The target is a TilS substrate-binding domain-containing protein from Micrococcales incertae sedis, possibly a single domain of it.

Target sequence: MLDVGALADAPRALRTRALRSAATRAGSVPGALSAAHAEALDALVTRWHGQGPVHLPGPVLGSRECGRLVLRAVGAARTPSPGSDPAPHP

The site lies near the target's N-terminus, across helices and loops. The binder is a 118-residue nanobody, numbered sequentially rather than by an antibody scheme.

Starting binder: EVQLQESGGGLVQAGGSLRLSCAASGSTSSIYQMGWYRQAPGKQREVVAVIDSDGYTYYVDSVKGRFTISRDNAKNTVYLQMNSLKPEDTAVYYCNVVDARTFRLGEWGKGTLVTVSS

Modelled complex:
Amino acid sequence: MLDVGALADAPRALRTRALRSAATRAGSVPGALSAAHAEALDALVTRWHGQGPVHLPGPVLGSRECGRLVLRAVGAARTPSPGSDPAPHP
Amino acid sequence: EVQLQESGGGLVQAGGSLRLSCAASGSTSSIYQMGWYRQAPGKQREVVAVIDSDGYTYYVDSVKGRFTISRDNAKNTVYLQMNSLKPEDTAVYYCNVVDARTFRLGEWGKGTLVTVSS
């Protein structure tokens, strides 16, 4: 849901805080998010080469999809339902 | 959508001070960060200072110790106190906000010109 271009253009300190905040909103436990987790998420933005999802405590998956960074709780089947946001492609 | 109004720019001598203000209106409930950016002629727009909803502040190195960002959440207003101004601070200054869900910036306004003479 986060715009990868906007994240890439931001200073690292602000990008890292945004990534941790997004993971927390998706269901990660804030105290369990390590520097290694933040670095793995950051690589989806700054060192993208088609790698698979990042596994975060919660559990939450972080992935890059269509130029967006998507964070979602594991085991949540995303069925089309009322209140689901559409894909965040501009 | 969020609407932004910058003010406080002007001409000032080196060593002087200015205070910029920016009021946000409209759909302000999703604002995560409020910040100041600047663009000097022939240069890319750069981040100057950002304050998030938790009160964390970020400053670009060239302004640390001279500029102070603050926000008034009741008024949805962000301020930039600029002290010890240098000619290299000359730029059009813009405020913007970052949405919590997408991390996207809002639409850029016209900005406010700050000119620092030597």

At the start, the binder's CDR2 loop meets target Pro11, Leu14 and Arg17, CDR1 touches Ala18 and Ser21, and CDR3 lies against the stretch from Asp3 to Ala10. Every structure and binding outcome here comes from computation, not experiment. Each variant is compared with the baseline, the best design up to that point.

## Variant 1

Q: Binder Tyr56, in CDR2, rests against target Arg17. What does Tyr56 to Asp do?

A: It is predicted to be deleterious, and no reliable pose emerges. Aspartate could pair with arginine, but it probably cannot replace the ring's reach and surface.

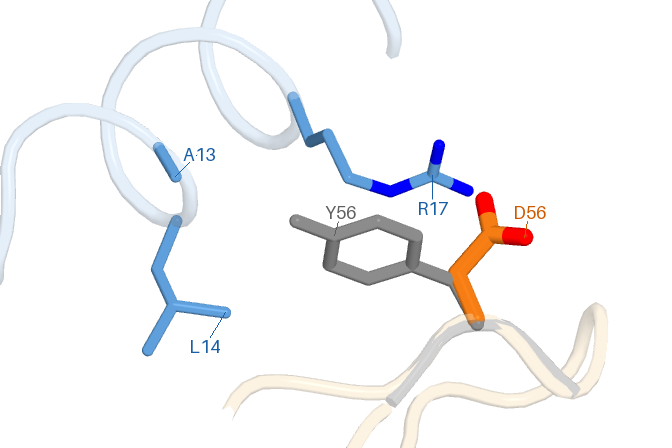
Tyr56 to Asp on the earlier pose near Ala13, Leu14 and Arg17, with the old side chain gray, the new one orange and target residues blue. The close-ups each come from a single predicted structure, whose polar contacts are dashed; the description keeps to bonds found in a majority of the models.

## Variant 2

Q: Gln33, in CDR1, only grazes target Leu14. How does Gln33 to His fare?

A: Predicted binding is stronger. His33 packs against Leu14, likely because a flat ring covers leucine better than a flexible amide does. This becomes the baseline.

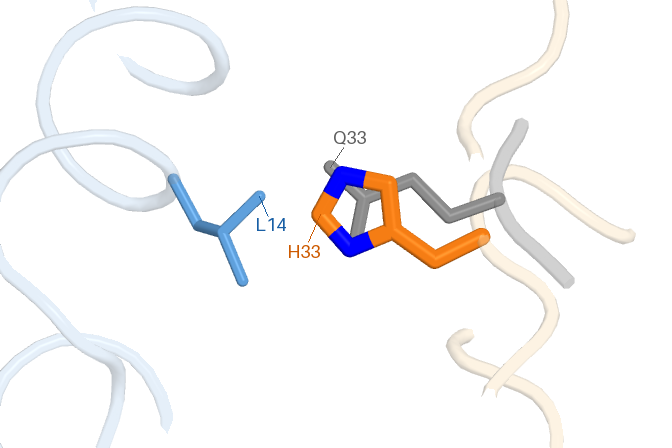
Gln33 to His beside target Leu14.

## Variant 3

Q: Tyr56 now touches both Leu14 and Arg17 of the target. What does Tyr56 to Asp do in this setting?

A: The predicted loss is large, with no dependable pose. A short, charged side chain presumably makes poor cover for Leu14.

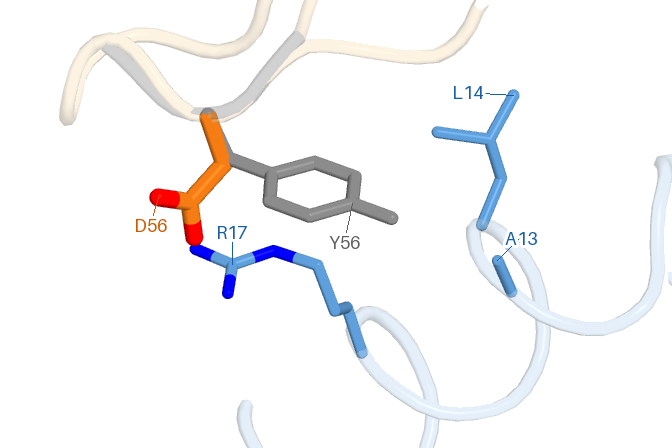
Tyr56 to Asp on the earlier pose, near target Leu14 and Arg17.

## Variant 4

Q: Phe103, in CDR3, nestles among target Ala6, Leu7, Ala10 and Ala18. What about Phe103 to Trp?

A: The mutation is computed to be unfavorable, and the binder's placement is uncertain. The larger ring may not fit this nonpolar patch.

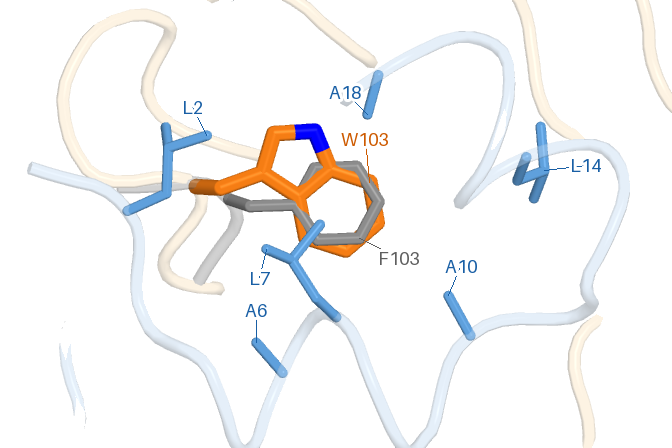
Phe103 to Trp among target Ala6, Leu7, Ala10 and Ala18.

## Variant 5

Q: Ser30, in CDR1, has no lasting target contact, while Asp54, in CDR2, forms a salt bridge with target Arg17. What follows from Ser30 to Tyr with Asp54 to Asn?

A: Predicted binding is much weaker, without a reliable pose. The added bulk or the lost charge could be responsible, and this variant cannot separate them.

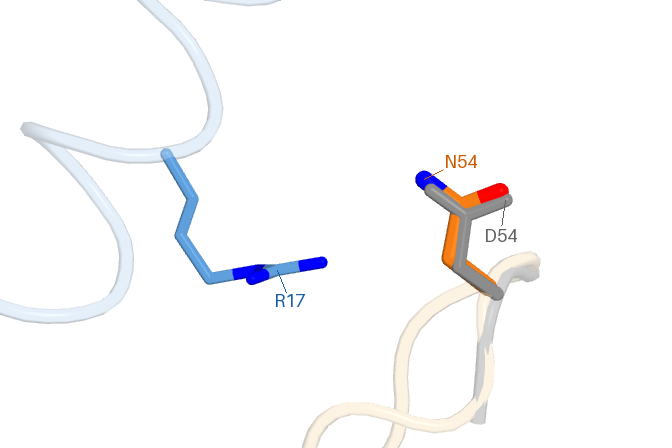
Asp54 to Asn on the earlier pose, near target Arg17.

## Variant 6

Q: His33 covers target Leu14, and Phe103 occupies the patch around target Leu7. How does His33 to Glu with Phe103 to Met fare?

A: The pair is predicted to be strongly deleterious, and no clear pose forms. Both mutations remove rings from nonpolar contacts, so either may contribute.

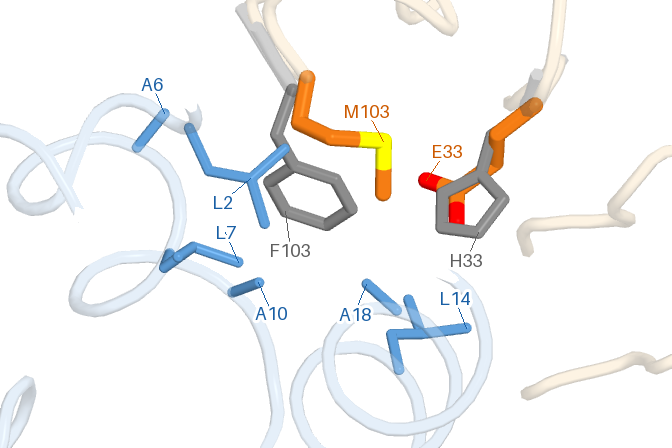
Phe103 to Met and His33 to Glu on the earlier pose, near target Leu7 and Leu14.

## Variant 7

Q: Tyr56 lies on target Leu14 and Arg17, while Leu105, in CDR3, makes no consistent contact. What comes of Tyr56 to Asp with Leu105 to Tyr?

A: The result is a predicted gain, and both mutations enter the baseline. Tyr105 packs against target Ala6 and Asp9 and hydrogen-bonds to Asp9, while Asp56 has no stable contact.

Elsewhere, binder Tyr32 gains a hydrogen bond to the backbone of Leu14, Asp52 packs against Leu14, and Val50 moves from Leu14 to Pro11. Binder Arg104 loses a salt bridge with target Asp3. Since Asp56 alone is unfavorable in the predictions, Tyr105 is the likelier source of the gain, though it is never tested alone.

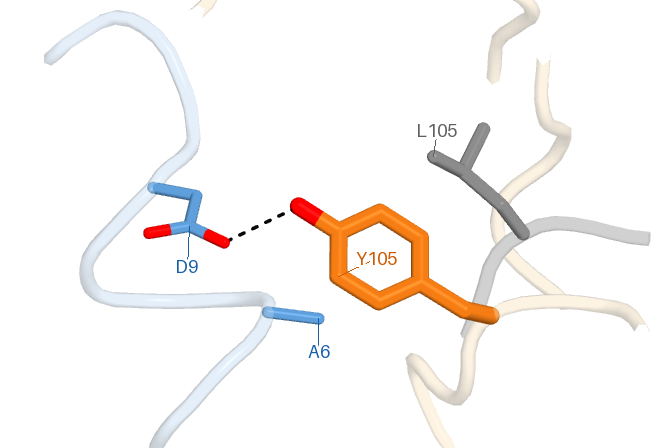
Leu105 to Tyr beside target Ala6 and Asp9.

## Variant 8

Q: Phe103 now touches target Leu2 as well as Ala6, Leu7, Ala10 and Ala18. What does Phe103 to Asp do?

A: It is computed to be highly unfavorable, leaving no trustworthy pose. Burying a charge among leucines and alanines is probably costly, as is losing the ring.

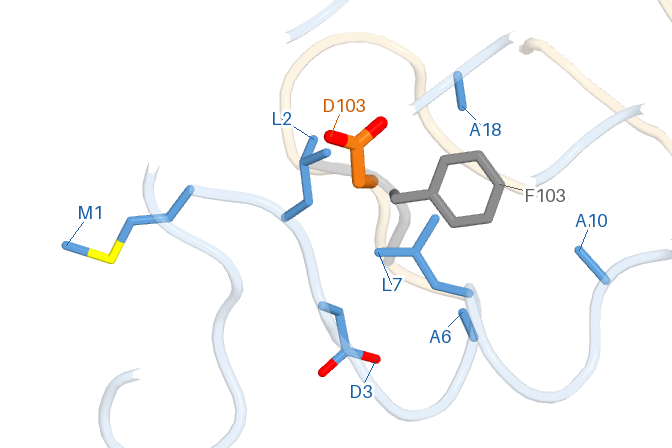
Phe103 to Asp on the earlier pose, near target Leu2, Ala6 and Leu7.

## Variant 9

Q: Asp54 pairs with target Arg17. What is the effect of Asp54 to Glu?

A: It is predicted to be neutral, so Asp54 stays. Glu54 makes no steady contact, which suggests that this salt bridge is dispensable here, perhaps because binder Asp52 also pairs with Arg17.

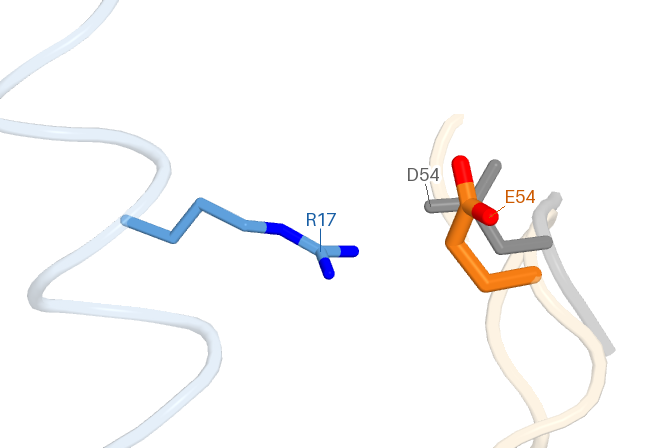
Asp54 to Glu near target Arg17.

## Variant 10

Q: Arg104, in CDR3, leans on target Asp3 and sits near the like charge of target Arg68. How does Arg104 to Gln fare?

A: Predicted binding is about unchanged, and the baseline keeps Arg104. Gln104 still packs against Asp3, so the charge seems to matter little overall.

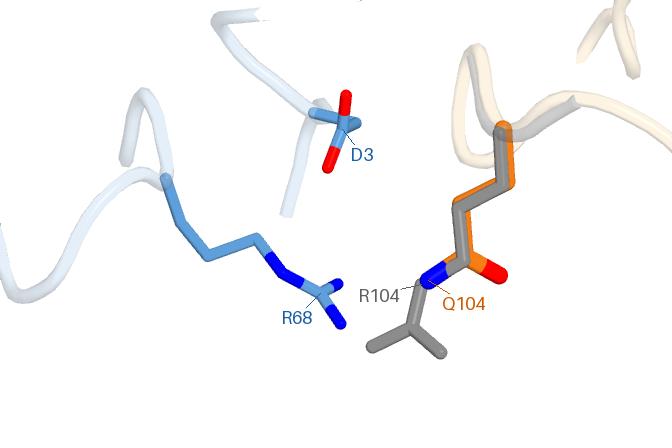
Arg104 to Gln near target Asp3 and Arg68.

## Variant 11

Q: Thr102, in CDR3, forms a backbone-to-backbone hydrogen bond with target Asp3. What about Thr102 to Val?

A: This brings a predicted loss. The backbone bond survives, so the contacts do not explain it. Threonine's hydroxyl may help shape or solvate the loop.

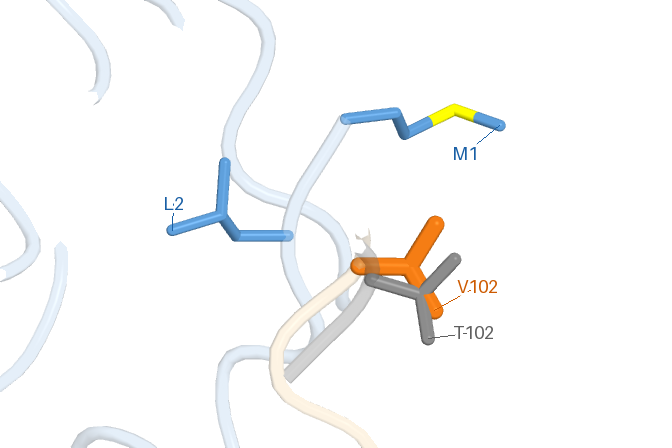
Thr102 to Val near target Met1 and Leu2.

## Variant 12

Q: Asp54 pairs with target Arg17, and Phe103 fills the nonpolar patch. What happens with Asp54 to Phe and Phe103 to Val?

A: Predicted binding is far weaker, and the pose is unresolved. Valine is probably too small for the patch, although a bulky Phe54 could also hurt.

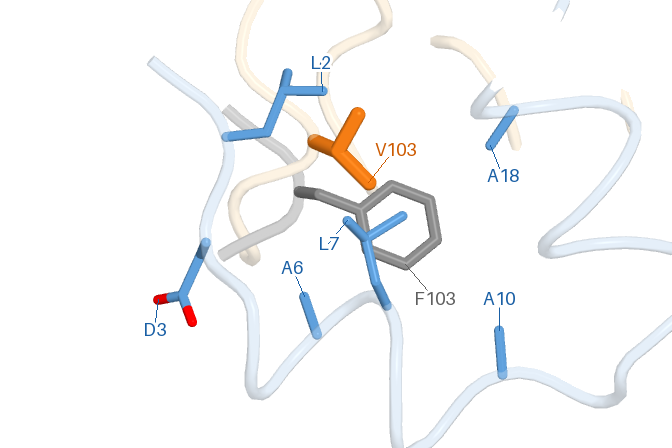
Phe103 to Val among target Leu2, Ala6, Leu7, Ala10 and Ala18.

## Variant 13

Q: Thr102 holds target Asp3 through its backbone. What does Thr102 to Trp do?

A: It is predicted to be strongly deleterious. The pose shifts, and Trp102 gives up the Asp3 bond to pack against target Leu2, Ala6, Leu7, Ala10, Leu14 and Ala18, largely the patch used by Phe103.

Binder Phe103 loses Ala6, and Tyr32 and Asp52 lose their contacts with Leu14. In exchange, binder Val47 meets Pro11, Val50 meets Leu14, and Asp56 pairs with Arg17. The new contacts apparently do not repay the disruption.

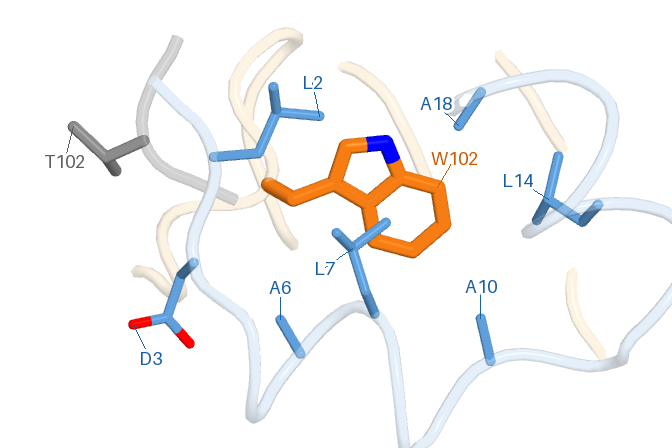
Thr102 to Trp near target Leu2, Leu7 and Leu14, with the old binder laid onto the new pose.

## Variant 14

Q: Arg101, in CDR3, brushes target Met1, Leu2 and Arg25, while Tyr105 packs against Ala6 and hydrogen-bonds to Asp9. How does Arg101 to Ser with Tyr105 to Trp fare?

A: A large predicted loss follows, with no credible pose. Tryptophan lacks the hydroxyl that probably engages Asp9, but Ser101 may share the blame.

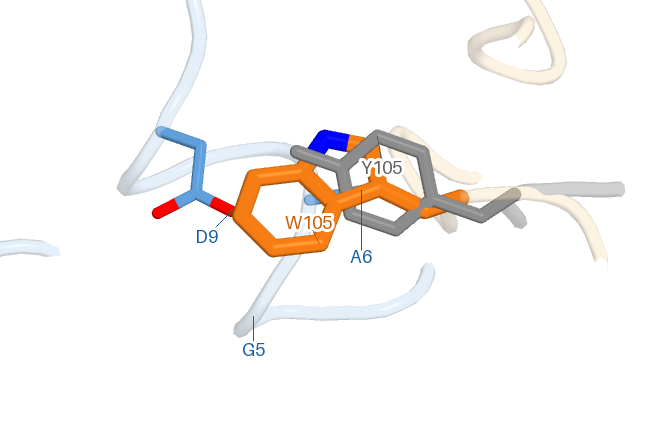
Tyr105 to Trp on the earlier pose, near target Gly5, Ala6 and Asp9.

## Variant 15

Q: Phe103 sits among the target's leucines and alanines. What does Phe103 to Met do by itself?

A: It is computed to be very unfavorable, and no firm pose is found. Methionine is nonpolar too, so the patch seems to need the shape and rigidity of a phenyl ring.

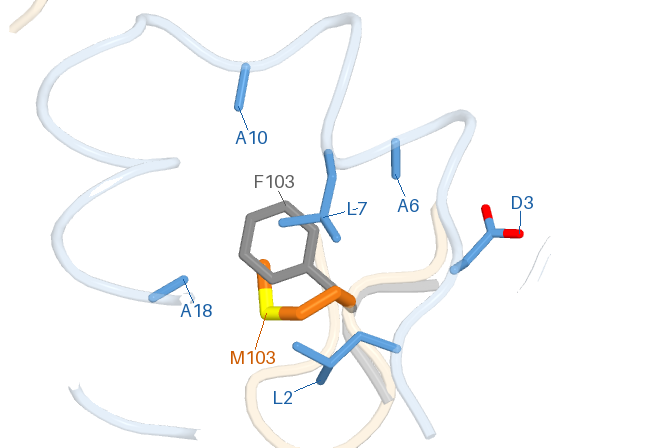
Phe103 to Met on the earlier pose, near target Leu2, Ala6 and Leu7.

## Variant 16

Q: Arg104 rests on target Asp3, close to Arg68. What about Arg104 to Pro?

A: Predicted binding is much weaker, and the placement is unreliable. Since glutamine is tolerated, the likely cause is proline's constrained backbone distorting the loop beside Phe103.

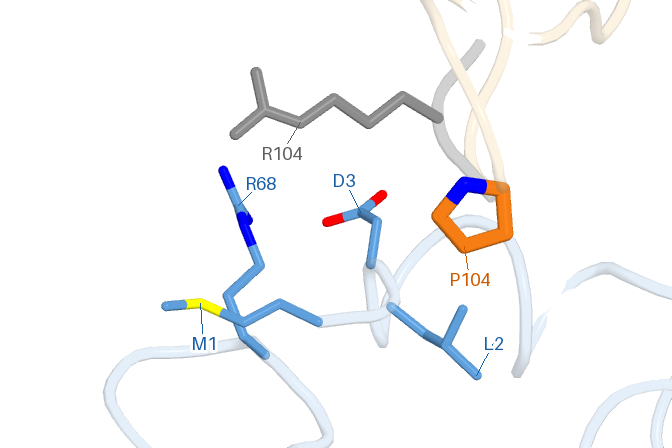
Arg104 to Pro on the earlier pose, near target Asp3 and Arg68.

## Variant 17

Q: Thr102 shares a backbone hydrogen bond with target Asp3. How does Thr102 to Met fare?

A: The predicted loss is large, and no convincing pose remains. Taken with valine and tryptophan, this suggests that the position prefers a small, polar side chain.

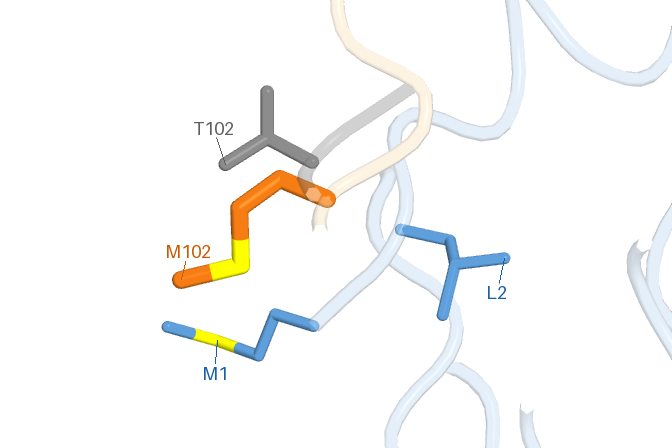
Thr102 to Met near target Met1 and Leu2.

## Variant 18

Q: Asp52, in CDR2, touches target Leu14 and forms a salt bridge with Arg17. What does Asp52 to Tyr do?

A: It is predicted to be highly deleterious, with no settled pose. Tyrosine removes the charge and may also crowd Leu14.

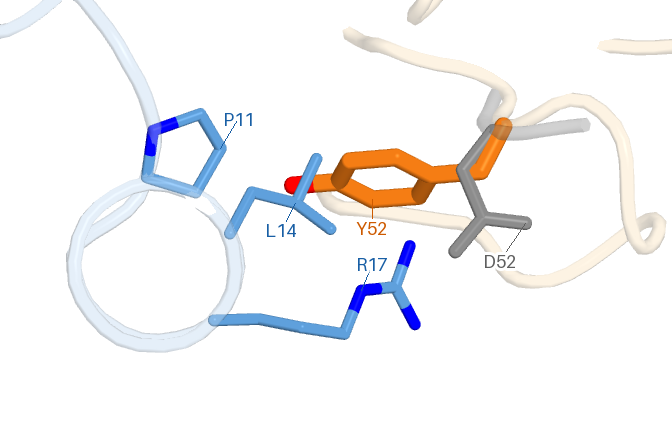
Asp52 to Tyr on the earlier pose, near target Pro11, Leu14 and Arg17.

## Variant 19

Q: Tyr32, in CDR1, packs against target Ala18 and hydrogen-bonds to the backbone of Leu14. What comes of Tyr32 to Asp?

A: The mutation is computed to be favorable and joins the baseline. Asp32 trades those contacts for a salt bridge with target Arg17, which probably gains from having another well-placed acidic partner.

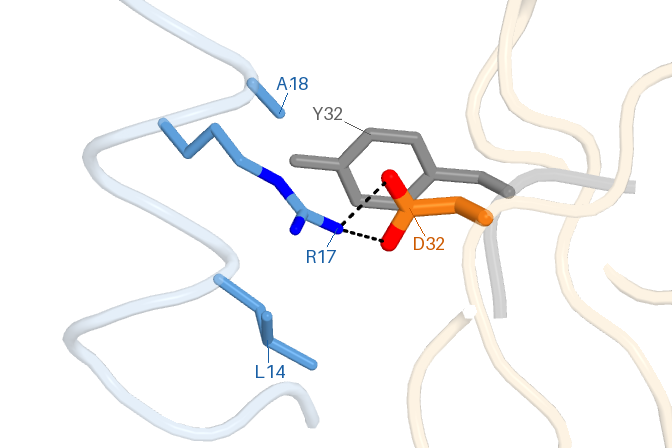
Tyr32 to Asp near target Leu14, Arg17 and Ala18.

## The resulting design

Variant 19 is the best design overall, carrying Tyr32 to Asp, Gln33 to His, Tyr56 to Asp and Leu105 to Tyr. Its predicted binding is much stronger than the starting binder's, and the modelled interface is moderately confident.

Final binder: EVQLQESGGGLVQAGGSLRLSCAASGSTSSIDHMGWYRQAPGKQREVVAVIDSDGDTYYVDSVKGRFTISRDNAKNTVYLQMNSLKPEDTAVYYCNVVDARTFRYGEWGKGTLVTVSS

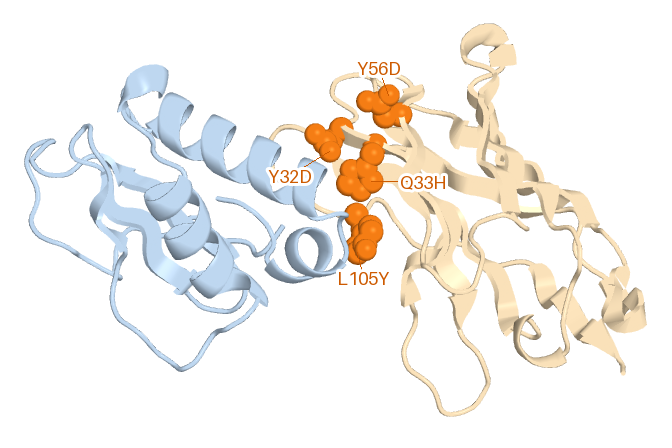
The final complex, with the target pale blue, the binder pale orange and side chains that differ from the start as orange spheres.

## What this target wants

The predictions favor phenylalanine at binder position 103, filling the patch formed by target Leu2, Ala6, Leu7, Ala10 and Ala18. Beside it, they favor a small, polar Thr102, whose backbone bonds to target Asp3, and Tyr105, which reaches Ala6 and Asp9.

Target Arg17 is best met by aspartates at binder positions 32 and 52. Nearby, the rings of binder His33 and Tyr58 cover Leu14, while Val50 and Tyr58 pack against Pro11. Glutamate at 54 and glutamine at 104 are tolerated.

The predictions argue against larger, more flexible or charged replacements for Phe103, nonpolar or bulky residues at 102, proline at 104 and tyrosine at 52. They also favor keeping Tyr56 unless Tyr105 accompanies its change to aspartate.